Step-by-step substitutions in a minibinder against a pectinesterase inhibitor 12-like protein

The target is a pectinesterase inhibitor 12-like protein from Brassiceae, and the sequence shown may be one domain of it. The binder is an 85-residue minibinder.

Target sequence: MFASEKILNKMKFFIYLVGFFVLLNGITADKVADSVIQDSCKKITSLYDFCVASIKENPESQKVKNIDDLIIVALKNAMSNMTHVKGIVDKILKDRKYKSKAIIKPLRNCIKYYSEGTDLLAKVLENAKLRNYNKVLGSITDAVDVPLHCEYGFEGKNELKSPVKKENRVLTYLTGICESIIYSTARRN

Starting binder sequence: MSEKEKKIALLYKIAFMLAQIRFGFHIINLDIKEAILEVMESDLDEEEKREILKKLFELRRENKRGMREVDKVHRKYVEELESAE

Computed backbone of the complex, before any changes:
């Protein structure tokens, strides 16, 4: 009887100690991550609310301790979203979900742009992991152009409506967040 | 201070000034991007949008070219610093 009560009490103490330690670390990490996110997003005044919300949607944002960690999260968000939008365009072409064949060339151009953009973002991501921001300033700026060039292909006399206008706007914002933070971080060098 | 140390200090100063010029090009690029977005979302006629966007994309391309030229010069000074160290 006494031995099993001692074991039970030791297990309760251990469970409470582990629970307290996990809670304390969770609160501290959340405050640091929130501070880094808010400070970095203030550099993008016209997009502050979008910047904070989009970064916080990624669970990896909870582990952000500094600007370098934040840049990684922002790049992953842009890459994941660009890959997703490419998939939308691929499906439109594959399923022939268009009213005019005139849209095929602009849509195929968008796929080419998204492929180039994901390659650019992957290069930026690998260099950001090494904190080599000066090497990728042109690359991140070129990645911002991808959704803009895609949308420009639908401007003309024929009433071509971009099927991904909202998605390209979001991509412009996500890549713009990456661009602004990377340029601000590289400015010192 | 030795002549080598004076040269290294000058190279750092030049590299820093070039990075600041590059940041200036970045700010201009942000302004052009905002103008592109405003035109894309406007009520302008589609023909007028296309012509204005063509000019804004040309300005963005030219600004990016200038930034790349500054980057090339900046990279040369950084590489010279690395070899001097």
């Amino acid at each position: 009887m006494f031995a099993s009560e001692k074991i039970l009490n030791k297990m309760k103490f251990f469970i409470y100690l582990v629970g307290f330690f996990v809670l304390l670390n969770g609160i501290t990490a959340d405050k640091v991550a929130d501070s880094v996110i808010q400070d970095s997003c203030k550099k993008i005044t016209s997009l502050y609310d979008f910047c904070v919300a989009s970064i916080k949607e990624n669970p990896e944002s909870q582990k952000v301790k500094n600007i370098d960690d934040l840049i990684i999260v922002a790049l992953k968000n842009a890459m994941s979203n660009m890959t997703h939008v490419k998939g939308i365009v691929d499906k439109i072409l594959k399923d022939r979900k268009y009213k005019s064949k005139a849209i095929i060339k602009p849509l195929r151009n968008c796929i080419k742009y998204y492929s180039e953009g994901t390659d650019l973002l992957a290069k930026v991501l690998e260099n950001a992991k090494l904190r080599n921001y000066n090497k990728v300033l042109g690359s991140i700026t070129d990645a911002v152009d991808v959704p803009l060039h895609c949308e420009y292909g639908f401007e003309g006399k024929n009433e071509l409506k971009s099927p991904v206008k909202k998605e390209n706007r979001v991509l412009t914002y996500l890549t713009g967040i990456c661009e602004s933070i990377i340029y601000s971080t590289a400015r010192r060098n | 201070m030795s002549e080598k140390e004076k040269k290294i200090a000058l190279l750092y100063k030049i590299a820093f000034m070039l990075a600041q010029i590059r940041f200036g090009f970045h700010i201009i690029n942000l302004d052009i991007k905002e103008a592109i977005l405003e035109v894309m979302e406007s009520d302008l006629d589609e023909e007028e949008k296309r012509e204005i966007l063509k000019k804004l994309f040309e300005l963005r391309r030219e600004n990016k070219r200038g930034m790349r030229e500054v980057d090339k010069v900046h990279r040369k000074y950084v590489e010279e610093l690395e070899s001097a160290e």

The binder lays two helices against a mostly helical face of the target. Several kinds of surface meet there. Target Y152, L148 and H149 offer aromatic and greasy contacts, D142 and D145 form an acidic patch, K165 and R169 a basic one, and E179, S180 and Y183 a mixed polar and aromatic strip near R187. In the starting model, binder helix 1 used R22, F23, H26, L37, M40 and E41, while helix 2 used R50, L53, F57, R60, K64 and M67. The structures are modelled, and each effect on binding described below comes from a computed interface score, not from a laboratory measurement. Each step altered the parent sequence, meaning the best design so far, and was compared with it.

The first step combined E34A on helix 1 with K54R on helix 2. Binder E34 had no steady partner on the target, and K54 only grazed target Y152. Predicted affinity was lower, so the parent sequence stayed as it was. A34 still touched nothing steadily and R54 still grazed Y152. Nearby, R50 gained hydrogen bonds with Y152, but F23 lost its packing on target Y183. That lost aromatic contact may have contributed, though the pair cannot be separated here.

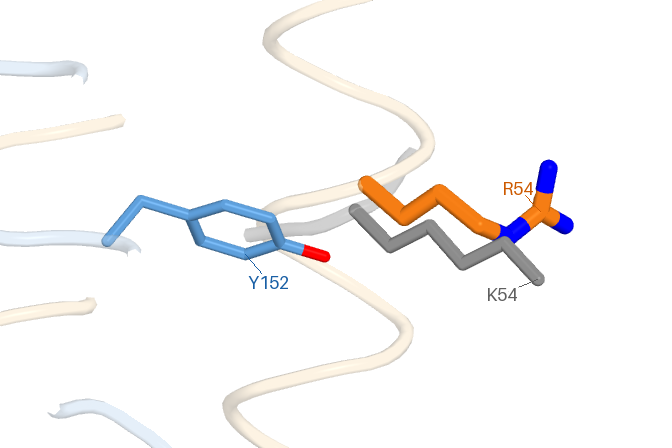
Close-up of K54R with target Y152; the old side chain is gray, the new one orange and the target's residues blue. Dashes in these pictures mark polar contacts in a single prediction; the text goes by what most predictions agree on, which may be fewer bonds.

The next step was A19I, near the start of the helix 1 interface, where the small alanine lay close to target R187 and N189 without real packing. The result was a lower predicted affinity, and A19 was kept. I19 did pack on R187, so the contacts do not explain the loss; an added contact is not always an added benefit.

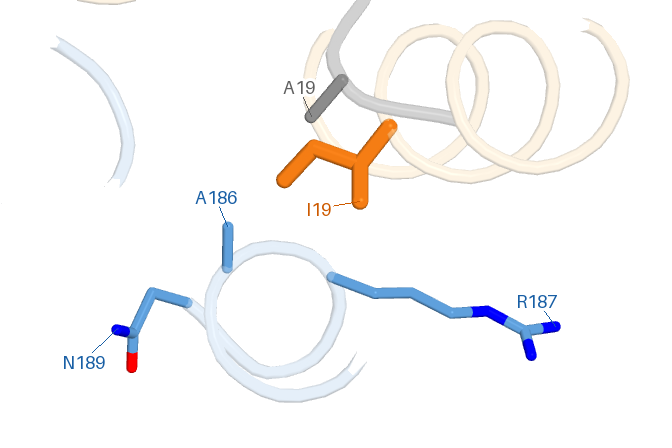
Close-up of A19I with target A186, R187 and N189.

K64R followed, on helix 2. Binder K64 packed on target T141 and formed salt bridges with D142 and D145. Predicted affinity was much lower, and K64 remained in the parent sequence. The model no longer gave a dependable placement for the complex, so the contacts of R64 cannot be read. Arginine keeps the positive charge, which suggests that charge alone is not enough here and that the larger side chain may fit poorly.

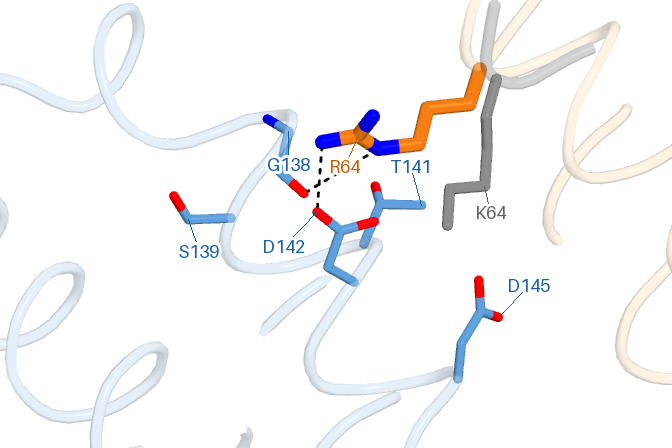
Close-up of K64R with target G138, S139, T141, D142 and D145.

Attention moved to helix 1 with H26F. H26 packed on target E179 and Y183. Predicted affinity was about the same, and the histidine stayed. F26 packed on E179, S180 and Y183, so an aromatic ring was kept against much the same surface, which probably accounts for the small effect.

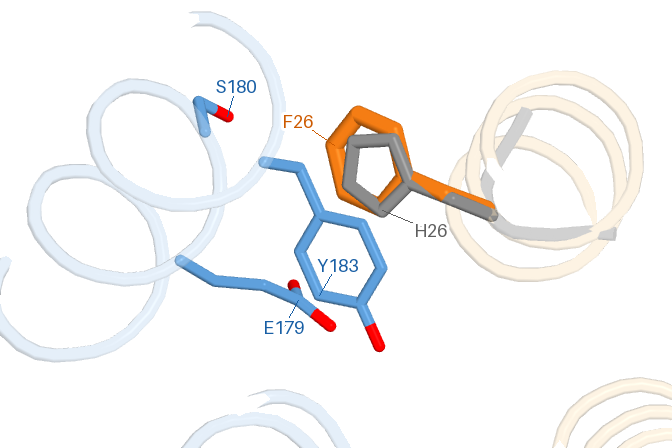
Close-up of H26F with target E179, S180 and Y183.

K33R and K54R were then tried together. K33, on helix 1, lightly brushed target V144, L148, T172, G176 and E179; K54 again grazed Y152. Predicted affinity hardly moved, and neither substitution was adopted. R33 packed on T172, R54 behaved like K54, and binder Q20 gained packing on R187. Since K54R was tolerated in this company, E34A is the likelier source of the loss in the first step, although R33 could have masked a small cost.

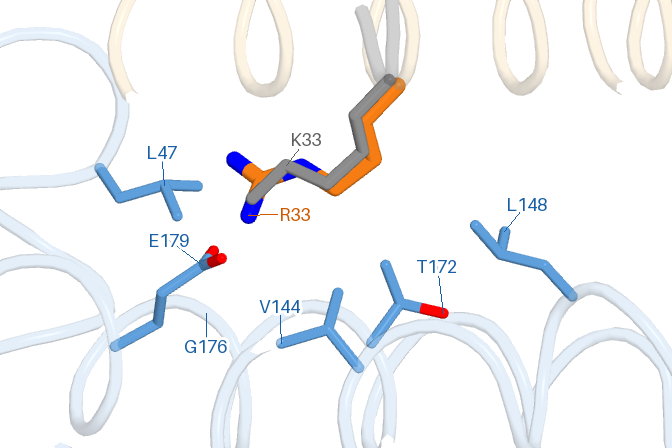
Close-up of K33R with target L47, V144, L148, T172, G176 and E179.

The following step paired K33A with M40Y, both on helix 1. K33 had only its light contacts, whereas M40 packed on target L148 and E151, and its backbone hydrogen-bonded to K165. Predicted affinity was higher, and both substitutions entered the parent sequence. A33 still brushed V144, L148 and T172. Y40 kept the backbone bond to K165, packed on E151, Y152 and E155, and used its side chain to hydrogen-bond to the backbones of L148 and Y152. Tyrosine, both aromatic and polar, plausibly suits this spot better than methionine, but the share due to K33A is unknown.

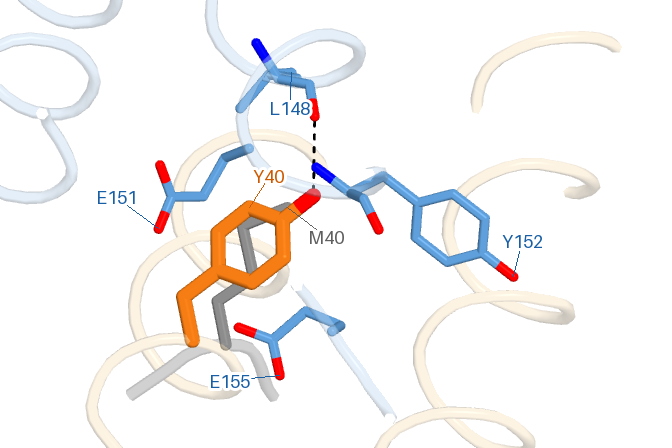
Close-up of M40Y with target L148, E151, Y152 and E155.

With that parent, H26Q was tested. H26 now hydrogen-bonded to target E179 and S180 and packed on both and on Y183. Predicted affinity was higher again, and Q26 was carried forward. Glutamine made the same listed contacts as histidine, so they do not explain the gain. Around it, F16 gained packing on R187, F23 on S180 and E34 on L47, while R60 lost packing on D145; these shifts may have helped.

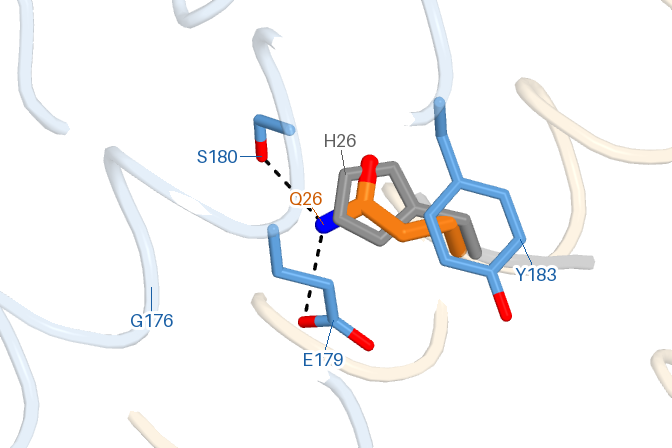
Close-up of H26Q with target G176, E179, S180 and Y183.

R22V and E34D came next, both on helix 1. R22 hydrogen-bonded to target N134 and packed on L137 and Y183; E34 hydrogen-bonded to S46 and packed on L47. This pair gave a much lower predicted affinity and was dropped. V22 kept only the packing on Y183, and D34 hydrogen-bonded to Y173 instead. Valine cannot form the side-chain hydrogen bond that arginine made to N134, a likely part of the loss, but the two changes were not tested apart.

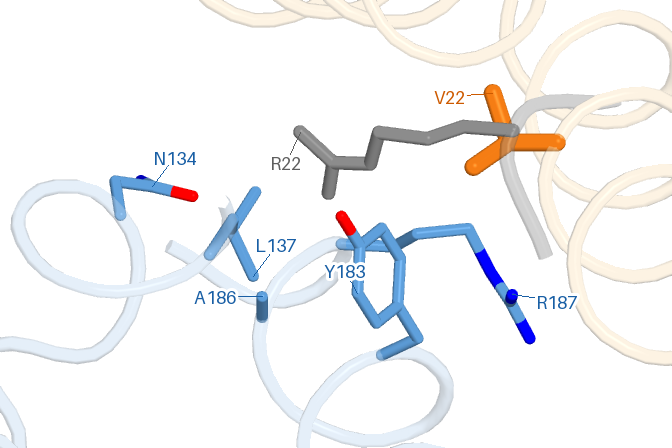
Close-up of R22V with target N134, L137, Y183, A186 and R187.

I27L on helix 1 was joined by A84L near the end of helix 2. I27 only skimmed target K43 and S180, and A84 had no steady contact. Predicted affinity was essentially unchanged, and the parent sequence was retained. L27 skimmed the same residues and L84 touched nothing steadily, in keeping with positions that contribute little.

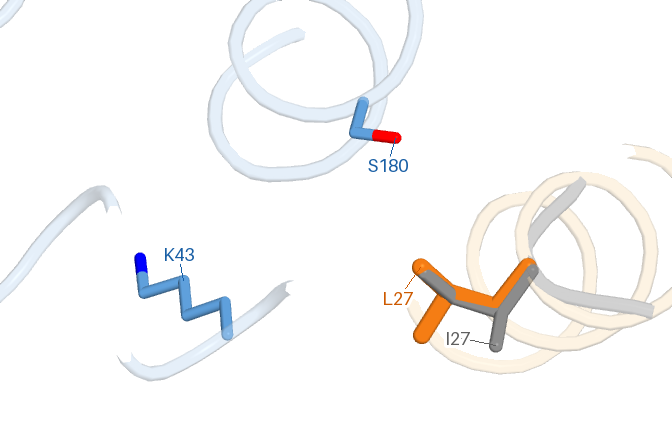
Close-up of I27L with target K43 and S180.

On helix 2, R50H was combined with M67W. R50 lightly touched target Y152 and G156, and M67 packed on Y183. Predicted affinity fell a long way, so both original residues stayed. Yet H50 hydrogen-bonded to Y152, while W67 packed on L137, G138 and Y183 and hydrogen-bonded to Y183. Elsewhere, F23 lost packing on S180, E34 on L47 and R60 on L148. The bulk of tryptophan may have disturbed these neighbours, but R50H cannot be cleared of blame.

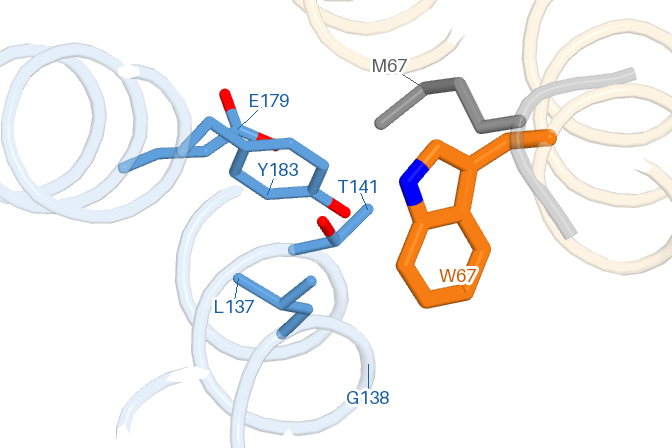
Close-up of M67W with target L137, G138, T141, E179 and Y183.

E41D on helix 1 was then paired with L81I on helix 2. E41 packed on target K165 and R169 and formed a salt bridge with R169; L81 had no steady contact. There was no real change in predicted affinity, and the parent sequence was kept. D41 preserved the salt bridge but not the packing, and I81 remained without a partner. Retaining the negative charge probably mattered more than side-chain length.

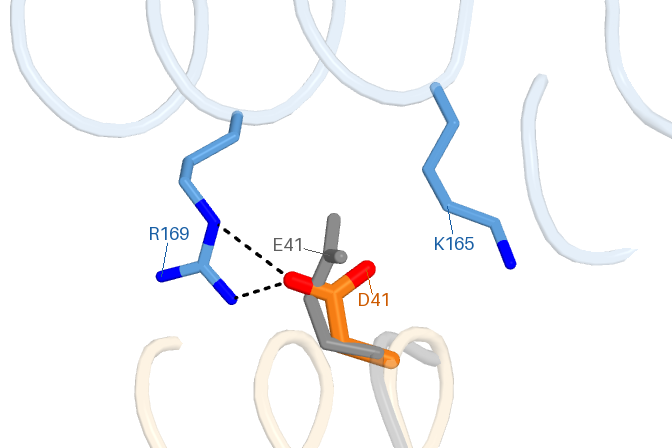
Close-up of E41D with target K165 and R169.

Q26K and E38D were introduced together on helix 1. Q26 hydrogen-bonded to target E179 and S180 and packed on both and on Y183, while E38 formed a salt bridge with R169. Predicted affinity was lower, and the pair was not kept. K26 held its packing and its hydrogen bond to S180 but lost the one to E179; D38 kept its salt bridge. F16, E34 and L37 also lost packing on R187, L47 and Y173 respectively. The lost hydrogen bond is a reasonable suspect, though E38D may have played a part.

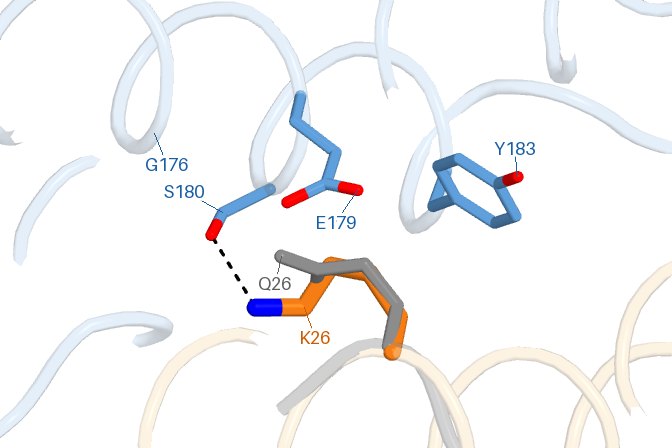
Close-up of Q26K with target G176, E179, S180 and Y183.

Another pair joined E41D to K64F. E41 had its packing on target K165 and R169 and its salt bridge with R169; K64 packed on T141 and bridged D142 and D145. Predicted affinity was lower, and neither substitution was taken up. The binder settled in a different pose, with D41 bridging K161 and F64 finding no steady contact. Phenylalanine has no charge to offer the acidic patch, and because E41D had been tolerated alongside L81I, K64F is the likelier cause.

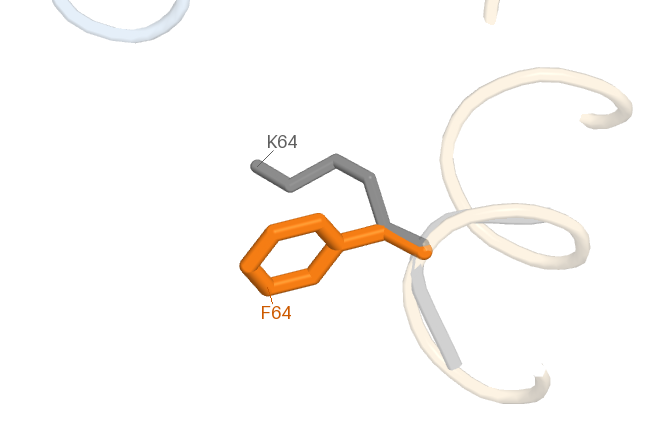
Close-up of K64F, with the old binder laid onto the new pose; no target residue is close enough to be drawn.

L30F enlarged a greasy residue on helix 1 that had lightly touched target I44, L47, G176 and S180. Predicted affinity stayed level, and L30 was retained. F30 packed on I44, L47, V144, T172 and G176, but E34 lost packing on L47 and R60 on L148. Gains and losses may have cancelled.

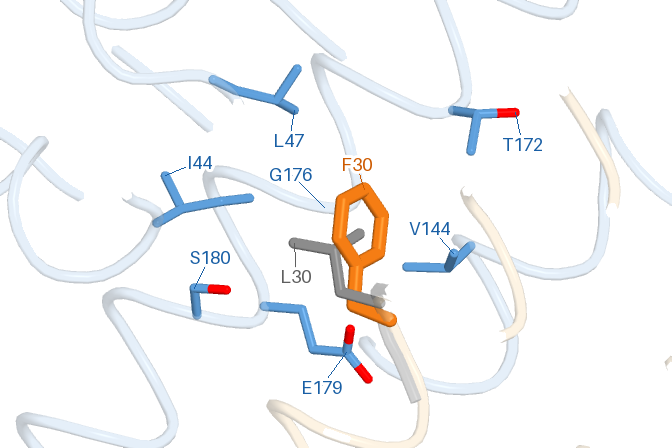
Close-up of L30F with target I44, L47, V144, T172, G176, E179 and S180.

I36L, also on helix 1, altered a residue packed on target L148. Predicted affinity was much as before, so the parent sequence did not change. L36 packed on L148 too, and R50 gained packing on Y152. The two side chains are similar in size and greasiness, which fits the flat result.

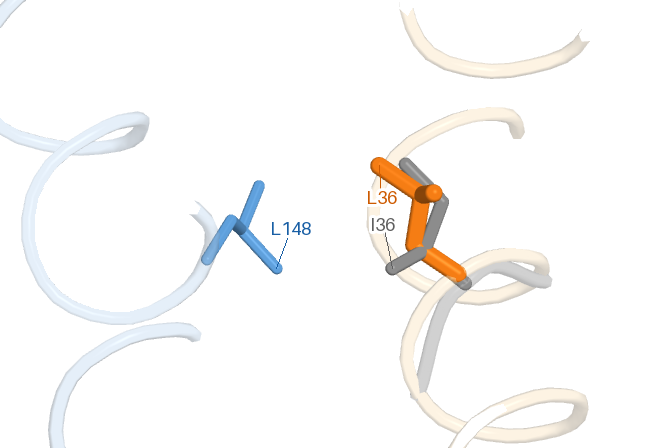
Close-up of I36L with target L148.

Q26I and E41M removed polar character from two helix 1 positions at once. Q26 had its hydrogen bonds to target E179 and S180 and its packing there and on Y183; E41 had its packing on K165 and R169 and its salt bridge with R169. Predicted affinity was lower, and both originals stayed. I26 and M41 kept the packing but not the hydrogen bonds or the salt bridge. Losing those polar interactions is the probable reason, although the share of each substitution is unresolved.

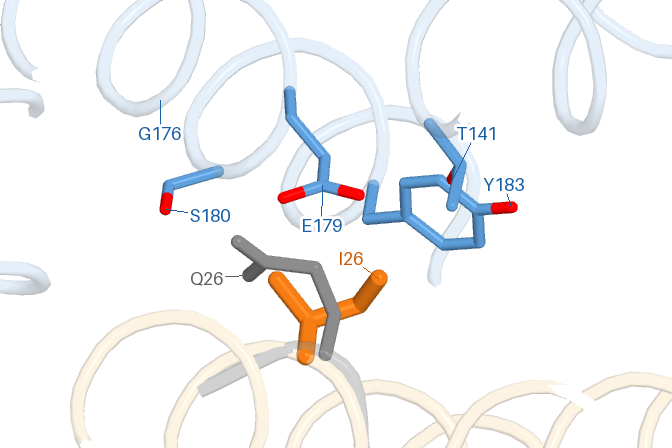
Close-up of Q26I with target T141, G176, E179, S180 and Y183.

E34L was tested alone. E34 hydrogen-bonded to target S46 and packed on L47. Predicted affinity was about equal to the parent's, and E34 remained. L34 packed on L47 and Y173, so greasy contact may have made up for the lost hydrogen bond.

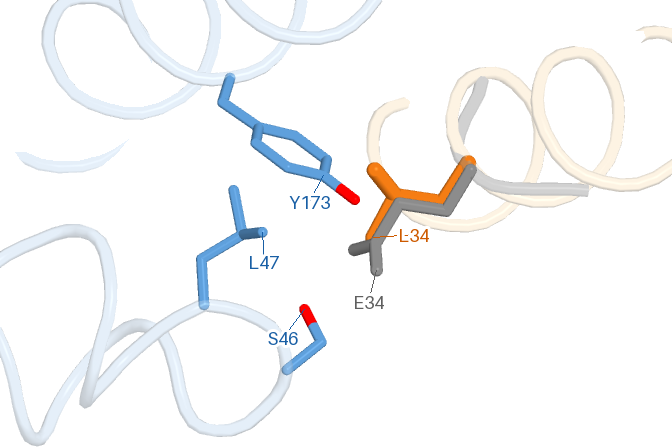
Close-up of E34L with target S46, L47 and Y173.

E41D was also examined by itself, against the same packing on target K165 and R169 and salt bridge with R169. It left predicted affinity practically unaltered, and E41 was kept. D41 again held the salt bridge without the packing, while H74 gained packing on R187. This agrees with the idea that the negative charge is what counts.

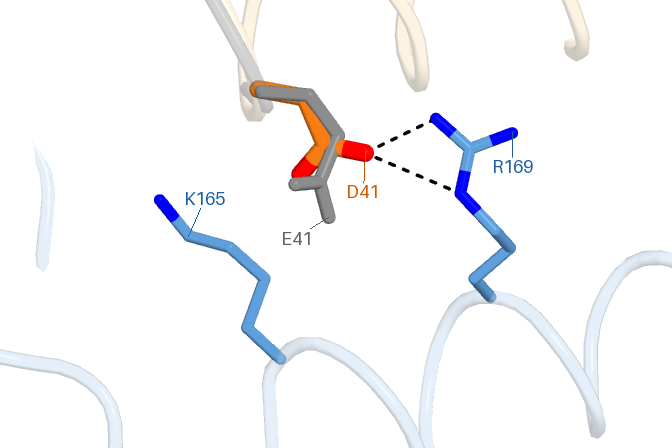
Close-up of E41D with target K165 and R169.

The best design overall was therefore the parent carrying K33A, M40Y and H26Q, with a much higher predicted affinity than the starting sequence.

Final binder sequence: MSEKEKKIALLYKIAFMLAQIRFGFQIINLDIAEAILEVYESDLDEEEKREILKKLFELRRENKRGMREVDKVHRKYVEELESAE

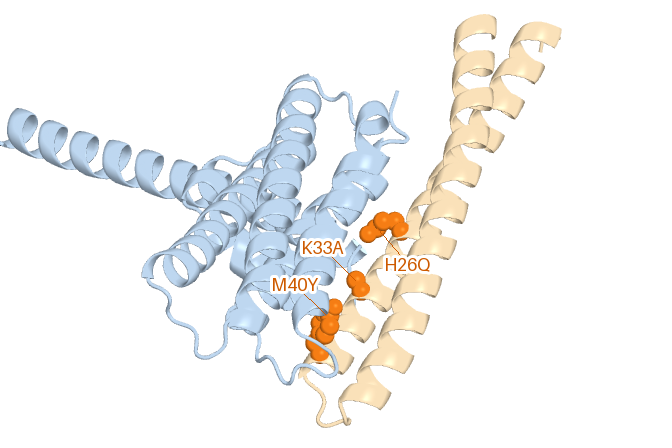
The whole final complex, with the target pale blue, the binder pale orange and the side chains that differ from the start shown as orange spheres.

Taken together, the predictions favor a binder that matches each patch of this target with its own chemistry. Opposite the acidic pair D142 and D145, they favor lysine at binder position 64; arginine did badly there alone, and phenylalanine did poorly in a pair. Opposite the basic R169, an acid at position 41 is favored, with aspartate about as good as glutamate. Methionine there was tried only beside Q26I, so its cost is uncertain.

Beside E179, S180 and Y183, position 26 favors glutamine, an uncharged polar residue that can both pack and hydrogen-bond. Histidine and phenylalanine were close to each other but were tested before tyrosine entered at position 40; lysine and isoleucine each accompanied a loss, always with a second substitution. Near L148, Y152 and E155, tyrosine at position 40 looks well suited, with the caveat that it arrived with K33A. Greasy residues at 30 and 36 suit their surroundings, and swapping one for another changed little.

The predictions also counsel caution about giving up arginine at 22, which reaches N134 and L137, and about placing tryptophan at 67, though both warnings come from paired substitutions. At position 19 the small alanine is favored over isoleucine. Position 34 is less clear: leucine was tolerated, while alanine and aspartate appeared only in pairs that lost ground. More contact was not reliably better, so a new side chain is best judged by whether its neighbours keep their own contacts as well.